# Editing a nanobody against a Sphingomonas PqqD family protein

The site on this PqqD family protein, from an unclassified Sphingomonas, posed a mixed chemical problem. It combined a strand bearing aromatic side chains with helices bearing acidic ones, so a binder had to accommodate backbone hydrogen-bonding groups, nonpolar surface and negative charge in one small area. All structures and binding effects described here were inferred by computation rather than observed.

Target sequence: MDIAPDAIIVRTSEALATEVDGEVVLIRIEDGVYFGLDQIGTEIWRRLAAPKQVSVLFEELREHFEGDSGRIEQETLAFLAELAENRLVLPA

Starting nanobody (VHH): DVQLQASGGGSVQAGGSLRLSCVASQNVFTYNLVGWYRQVPGSQRERVALIGLRLISYAGSVEGRFTISRDNAKNSIYLQMNNLKPEDSAVYYCRAIGSREYWGQGTQVTVSS

Backbone model:
Amino acid sequence: MDIAPDAIIVRTSEALATEVDGEVVLIRIEDGVYFGLDQIGTEIWRRLAAPKQVSVLFEELREHFEGDSGRIEQETLAFLAELAENRLVLPA
Amino acid sequence: DVQLQASGGGSVQAGGSLRLSCVASQNVFTYNLVGWYRQVPGSQRERVALIGLRLISYAGSVEGRFTISRDNAKNSIYLQMNNLKPEDSAVYYCRAIGSREYWGQGTQVTVSS
């Protein structure tokens, strides 16, 4: 989990995305593995529709969600690491 | 020192169900990507199911039949396995991935036709 604030993150082109009841489901083309995102994960995923600098993502999420900004950043970094571990996002 | 203890394996007939449990000696499941892998002799370990903060995934071969869950208060994760097939026979391992990586020792699942 060493994603720098100035890093730019992009979605993989090797996954299909759809939404079911307002939540994103991803299908990784390589092996057909399904990924369900919760409401917060869906919101983060939507904000990655174009390349996004991590620090900018934090600013957007702080404006969108109420709560402790340090916790928002920690949880967002953990989620981005989850996506990267599963090859759903890449550094630009 | 953190230990993961997997249990709940056993023998069942095809179509049956089993529920696997994995208990951690410390709280390693709350902010980690955690889940289950399986292995038959002579093959690589196969990802079965993972659960993280915002993400749950399943191998395509188990989608709709297996359900992963997490109980952070009990430092535990579970795998409910329904409609089991002989192809599901393997040693099942729990895993936690974070700043460090932890593996359980495994529990044998055997499905007879």

Residues are numbered sequentially along each chain, not by an antibody scheme. The starting binder engaged mainly through CDR2, whose R54, I56 and Y58 made backbone-to-backbone hydrogen bonds with target D38, G36 and Y34, respectively. Every edit was made to the binder, using the best design so far, called the template.

## Design 1. S to H at position 57

S57, in CDR2, rested against target F35. The predicted effect of histidine on binding was detrimental. The variant could not be placed reliably on the target, so its contacts were unknown. A rigid, polar ring may have fitted poorly beside F35.

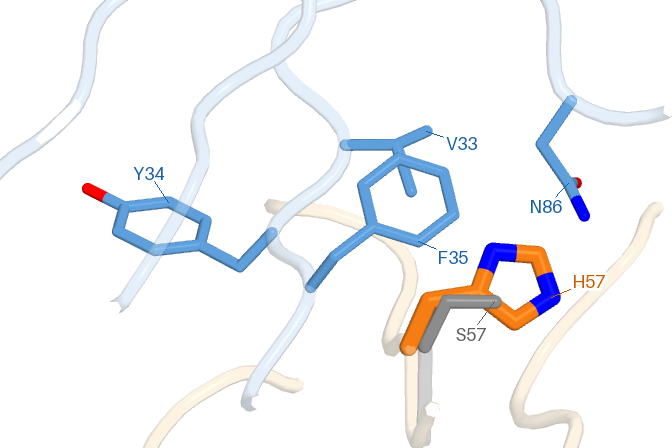
S to H at position 57 with target V33, Y34, F35 and N86, showing the old side chain in gray, the new one in orange and target residues in blue. The close-ups each come from a single predicted structure, whose polar contacts are dashed; a bond that most other predictions lack is treated as absent in the text.

## Design 2. G to N at position 52

G52, in CDR2, only grazed target E82. With asparagine there, engagement was expected to be impaired, and no dependable binding arrangement emerged. Glycine fits tight spaces and permits unusual backbone angles, and either property might have mattered. The starting design remained the template.

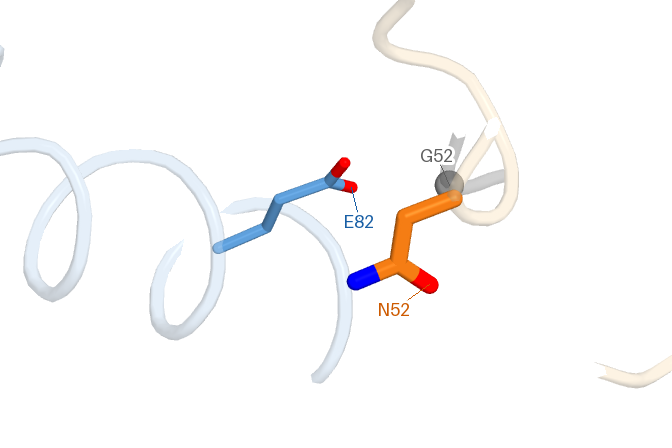
G to N at position 52, with target E82.

## Design 3. Y to F at position 31 and Y to W at position 58

Y31, in CDR1, had no consistent target contact, while Y58 bonded through its backbone to target Y34. The double variant was predicted to perform better than the template and replaced it.

F31 likewise made no lasting contact. W58 kept the backbone bond and also lay against target Y34, F35 and G36, while binder L55 gained contact with target E82. The broad indole plausibly covered more of the strand, although this design could not separate the two edits.

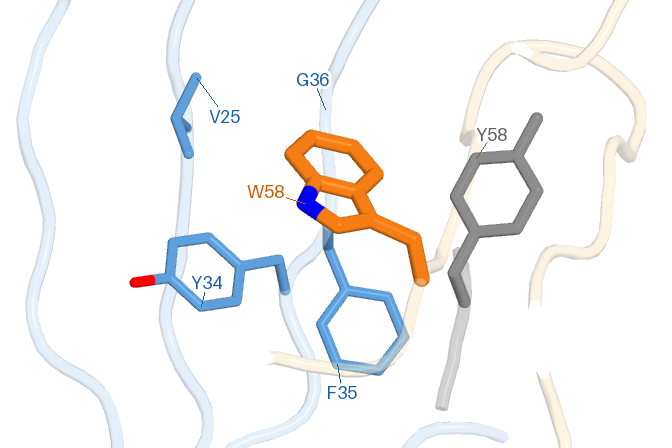
Y to W at position 58, with target V25, Y34, F35 and G36.

## Design 4. I to V at position 56 and S to T at position 57

I56 made a backbone bond with target G36, and S57 touched target F35. Built from the new template, this variant was the weaker predicted binder.

V56 retained its bond. T57 still met F35 and added a hydrogen bond to the backbone of target Y34, and binder L55 reached target L83. These contacts did not explain the decline, which could not be assigned to either edit.

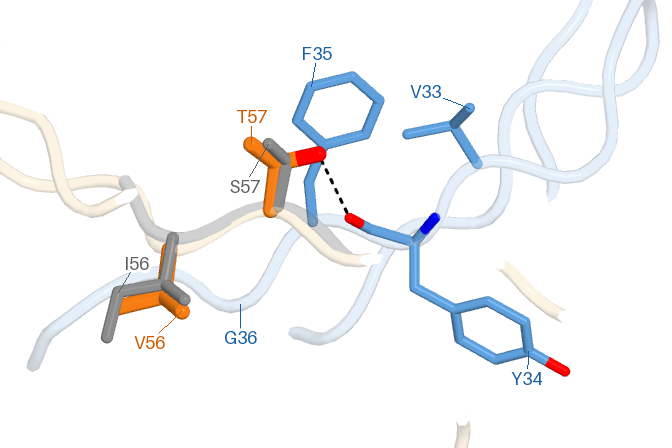
I to V at position 56 and S to T at position 57, with target V33, Y34, F35 and G36.

## Design 5. G to D at position 52

G52 lay at the fringe of target E82. With aspartate, the modelled binder gripped the target far worse, and its placement was uncertain. As with asparagine, adding a side chain may have crowded or distorted the loop, and repulsion from E82 could have compounded this.

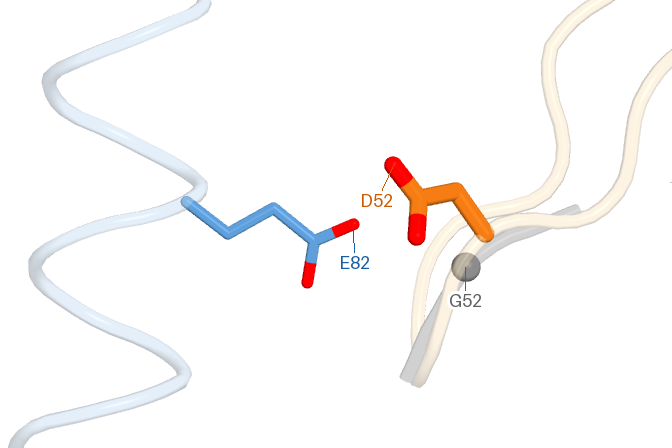
G to D at position 52, with target E82.

## Design 6. S to R at position 57

The small S57 side chain sat against target F35. The computed effect of arginine was strongly detrimental, leaving no trustworthy model of the complex. A long, charged side chain apparently suited this aromatic neighborhood poorly.

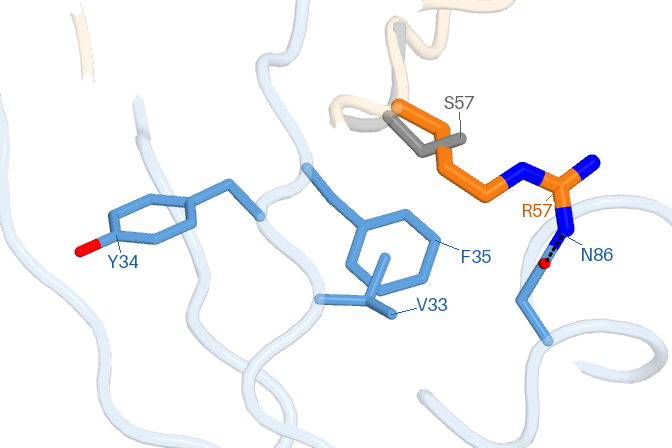
S to R at position 57, with target V33, Y34, F35 and N86.

## Design 7. W to F at position 58

W58 covered target Y34, F35 and G36 and bonded to the Y34 backbone. Phenylalanine was expected to impair engagement. F58 preserved the hydrogen bond but lost the packing against all of those residues. This isolated edit suggested that aromatic character alone was insufficient and that the larger indole contributed.

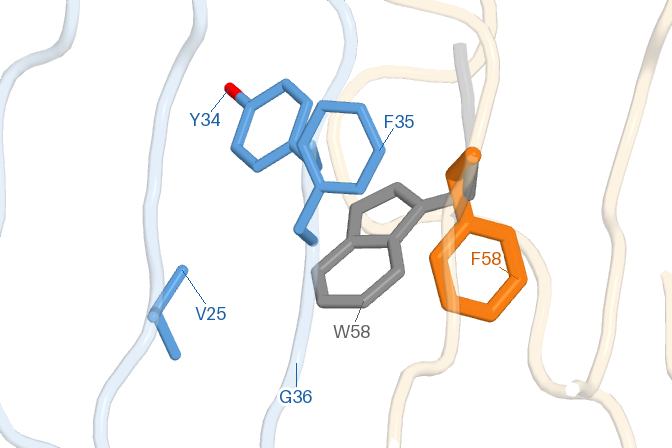
W to F at position 58, with target V25, Y34, F35 and G36.

## Design 8. L to I at position 53 and S to G at position 57

In the template, CDR2 residue L53 touched target A78 and made a backbone hydrogen bond to target E82, while S57 met target F35. The variant was predicted to perform far worse and could not be positioned with confidence. Branching near the backbone at 53, or added flexibility and lost contact at 57, might have unsettled the loop, but neither edit was tested alone.

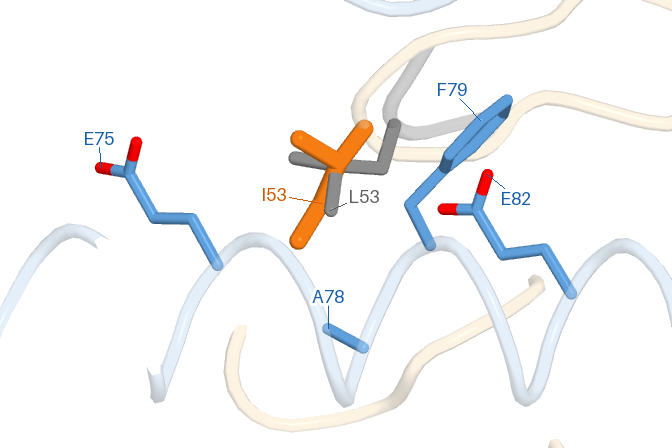
L to I at position 53, with target E75, A78, F79 and E82.

## Design 9. L to T at position 55

L55, in CDR2, nestled against target F35, L37 and E82. The threonine variant was neither clearly stronger nor clearly weaker in the prediction, so the template was kept.

T55 still touched L37 and E82 and formed a hydrogen bond with E82, but both it and binder W58 lacked contact with F35. The polar gain may have offset the nonpolar loss.

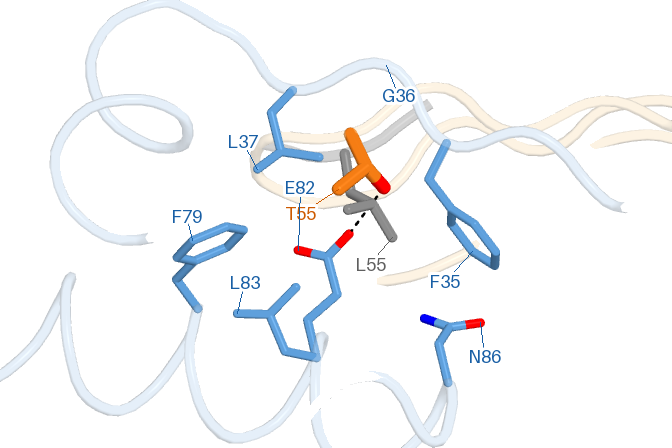
L to T at position 55, with target F35, G36, L37, F79, E82, L83 and N86.

## Design 10. L to H at position 53

L53 leaned on target A78, with its backbone bonded to target E82. With histidine, the modelled grip was about the same, and leucine was retained.

H53 only brushed target D38 and E82, while a backbone bond appeared between binder G60 and target G32. Either the leucine contacts contributed little or the new bond compensated for them.

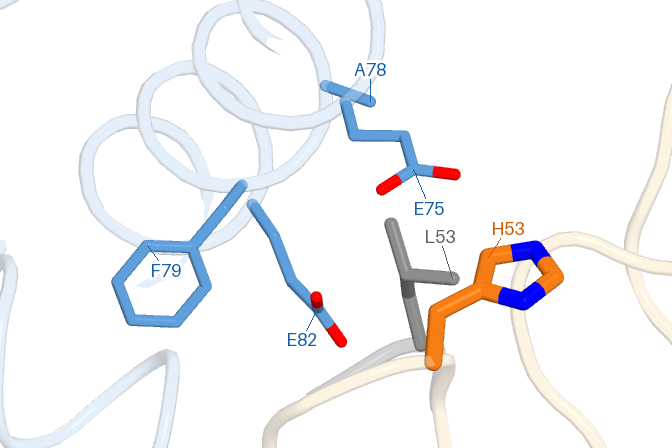
L to H at position 53, with target E75, A78, F79 and E82.

## Design 11. I to W at position 56 and S to F at position 57

I56 paired with the backbone of target G36, and S57 adjoined target F35. Together, the edits had a strongly detrimental predicted effect, and no reliable interface was obtained. Adjacent bulky rings may have obstructed the close approach needed for backbone pairing, though their individual roles were unresolved.

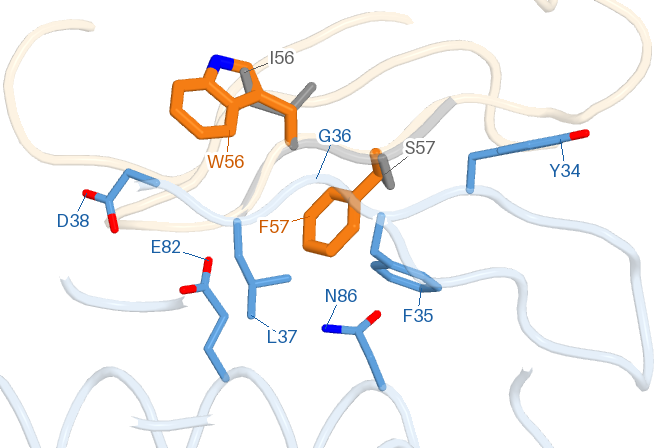
I to W at position 56 and S to F at position 57, with target Y34, F35, G36, L37, D38, E82 and N86.

## Design 12. I to Y at position 56 and W to V at position 58

I56 and W58 bonded to the backbones of target G36 and Y34, and W58 also spanned Y34 through G36. With both edits, engagement was expected to be impaired.

Y56 kept its bond and pressed against G36, but V58 only skimmed target V33 and Y34 and lost its backbone bond. Removing the indole was a plausible cause, consistent with design 7, although tyrosine might also have contributed.

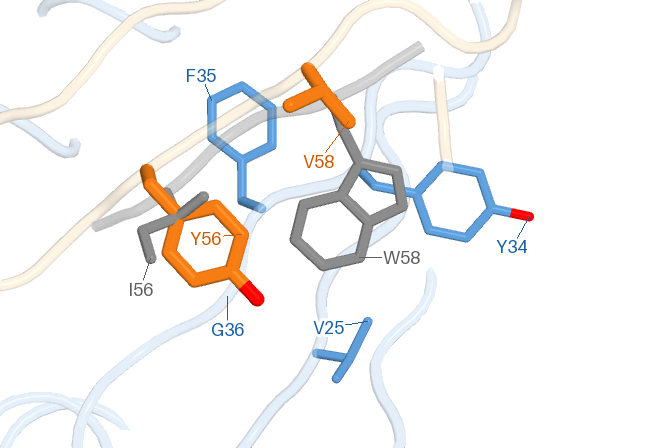
I to Y at position 56 and W to V at position 58, with target V25, Y34, F35 and G36.

## Design 13. G to K at position 52

G52 had only marginal contact with target E82. The lysine variant was computed to perform far worse than the template, with no well-defined placement. Neutral, acidic and basic replacements had all fared poorly, which pointed to space or backbone geometry more than to charge.

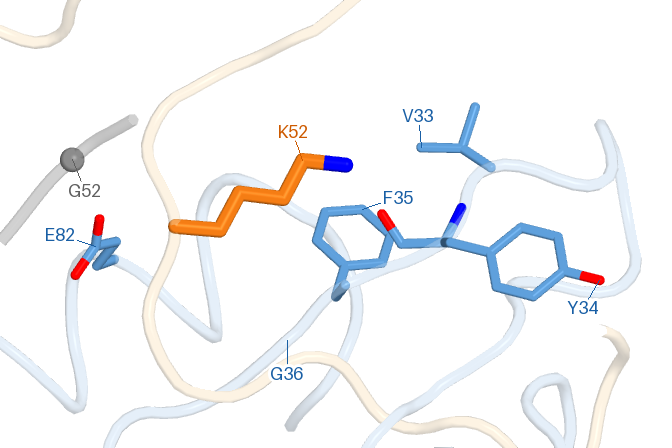
G to K at position 52, with the variant laid onto the earlier design's pose beside target V33, Y34, F35, G36 and E82.

## Design 14. R to M at position 54

R54, in CDR2, formed salt bridges with target D38 and E75 and lay against target D38, I40, G41 and F79. Its backbone bonded to D38 and E82. The methionine variant was the weaker predicted binder, and its position on the target was uncertain. Methionine offers a long nonpolar chain but no charge, so loss of the salt bridges was the likely reason.

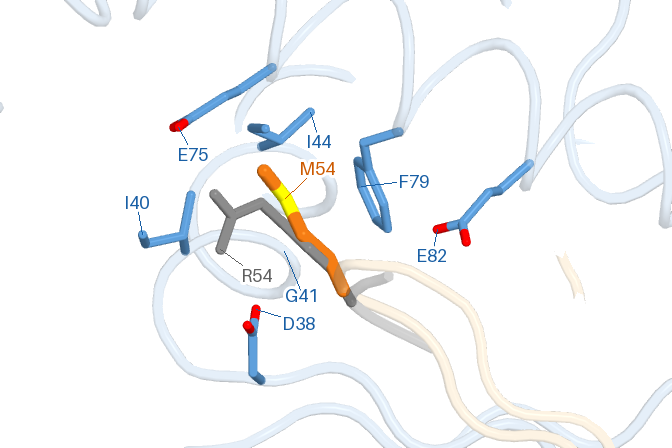
R to M at position 54, with target D38, I40, G41, I44, E75, F79 and E82.

## Design 15. N to R at position 32

N32, in CDR1, made no persistent contact with the target. With arginine, the modelled binder gripped far better, and this variant became the template.

R32 formed a salt bridge with target E85, and binder L55 gained contact with target L83. The long, positive side chain probably allowed CDR1 to reach an acidic helix face that asparagine had left unused.

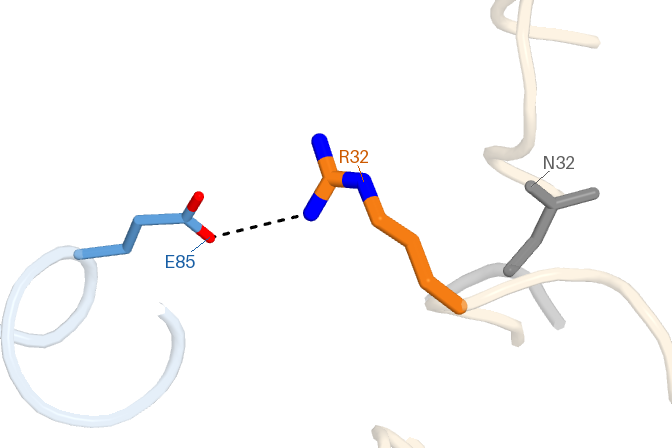
N to R at position 32, with target E85.

## Design 16. S to I at position 57

S57 still lay against target F35. The predicted effect of isoleucine was favorable, and the edit was carried forward.

I57 kept the F35 contact, and the surrounding interface shifted. Binder R32 exchanged target E85 for E82 as its salt-bridge partner, binder L33 met E82, binder L53 moved from target A78 to E75, and binder R47 lost a contact with target V33. Isoleucine favors strand conformations and may have offered F35 a nonpolar surface without the length of arginine or the width of a ring. The rearrangement could also have contributed.

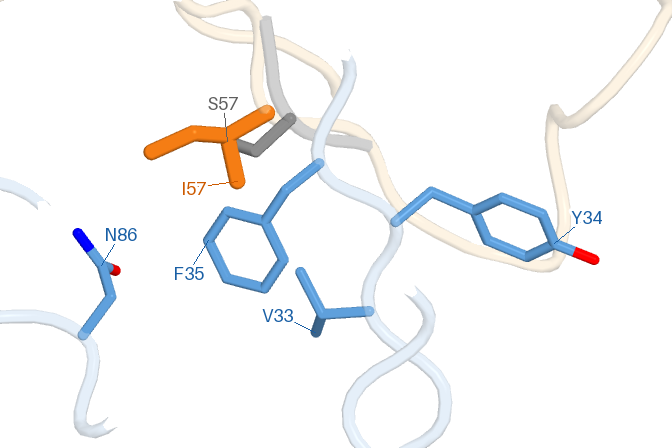
S to I at position 57, with target V33, Y34, F35 and N86.

## What the predictions favored

Design 16 was the best overall, with a confidently modelled interface and far better predicted binding than the start. It carried Y to F at position 31, N to R at position 32, S to I at position 57 and Y to W at position 58.

Final sequence: DVQLQASGGGSVQAGGSLRLSCVASQNVFTFRLVGWYRQVPGSQRERVALIGLRLIIWAGSVEGRFTISRDNAKNSIYLQMNNLKPEDSAVYYCRAIGSREYWGQGTQVTVSS

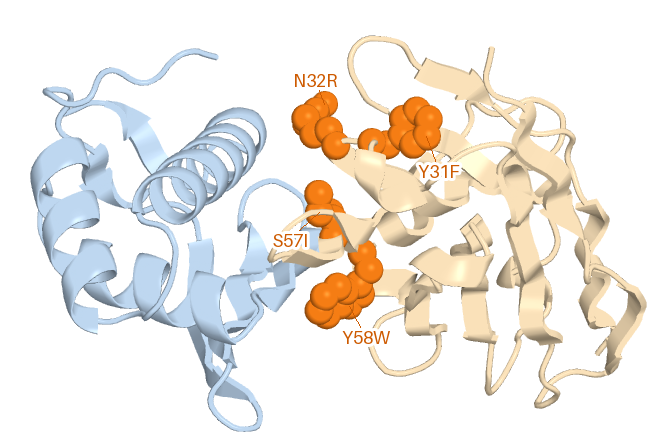
The final complex, with the target in pale blue, the binder in pale orange and side chains differing from the start as orange spheres.

The predictions favored a binder whose CDR2 backbone, at positions 54, 56 and 58, paired with target D38, G36 and Y34. Along that stretch, they favored a compact aliphatic side chain at 57 against target F35 and tryptophan at 58 across target Y34 to G36. The acidic residues were best met by arginines, with binder R54 bridging target D38 and E75 and binder R32 reaching target E82 or E85. Binder positions 53 and 55 tolerated histidine and threonine, respectively, whereas edits at 31 and 56 were never isolated.

The changes to avoid, by the same predictions, were replacing glycine at 52, removing the charge at 54, placing histidine or arginine at 57 and shrinking the tryptophan at 58.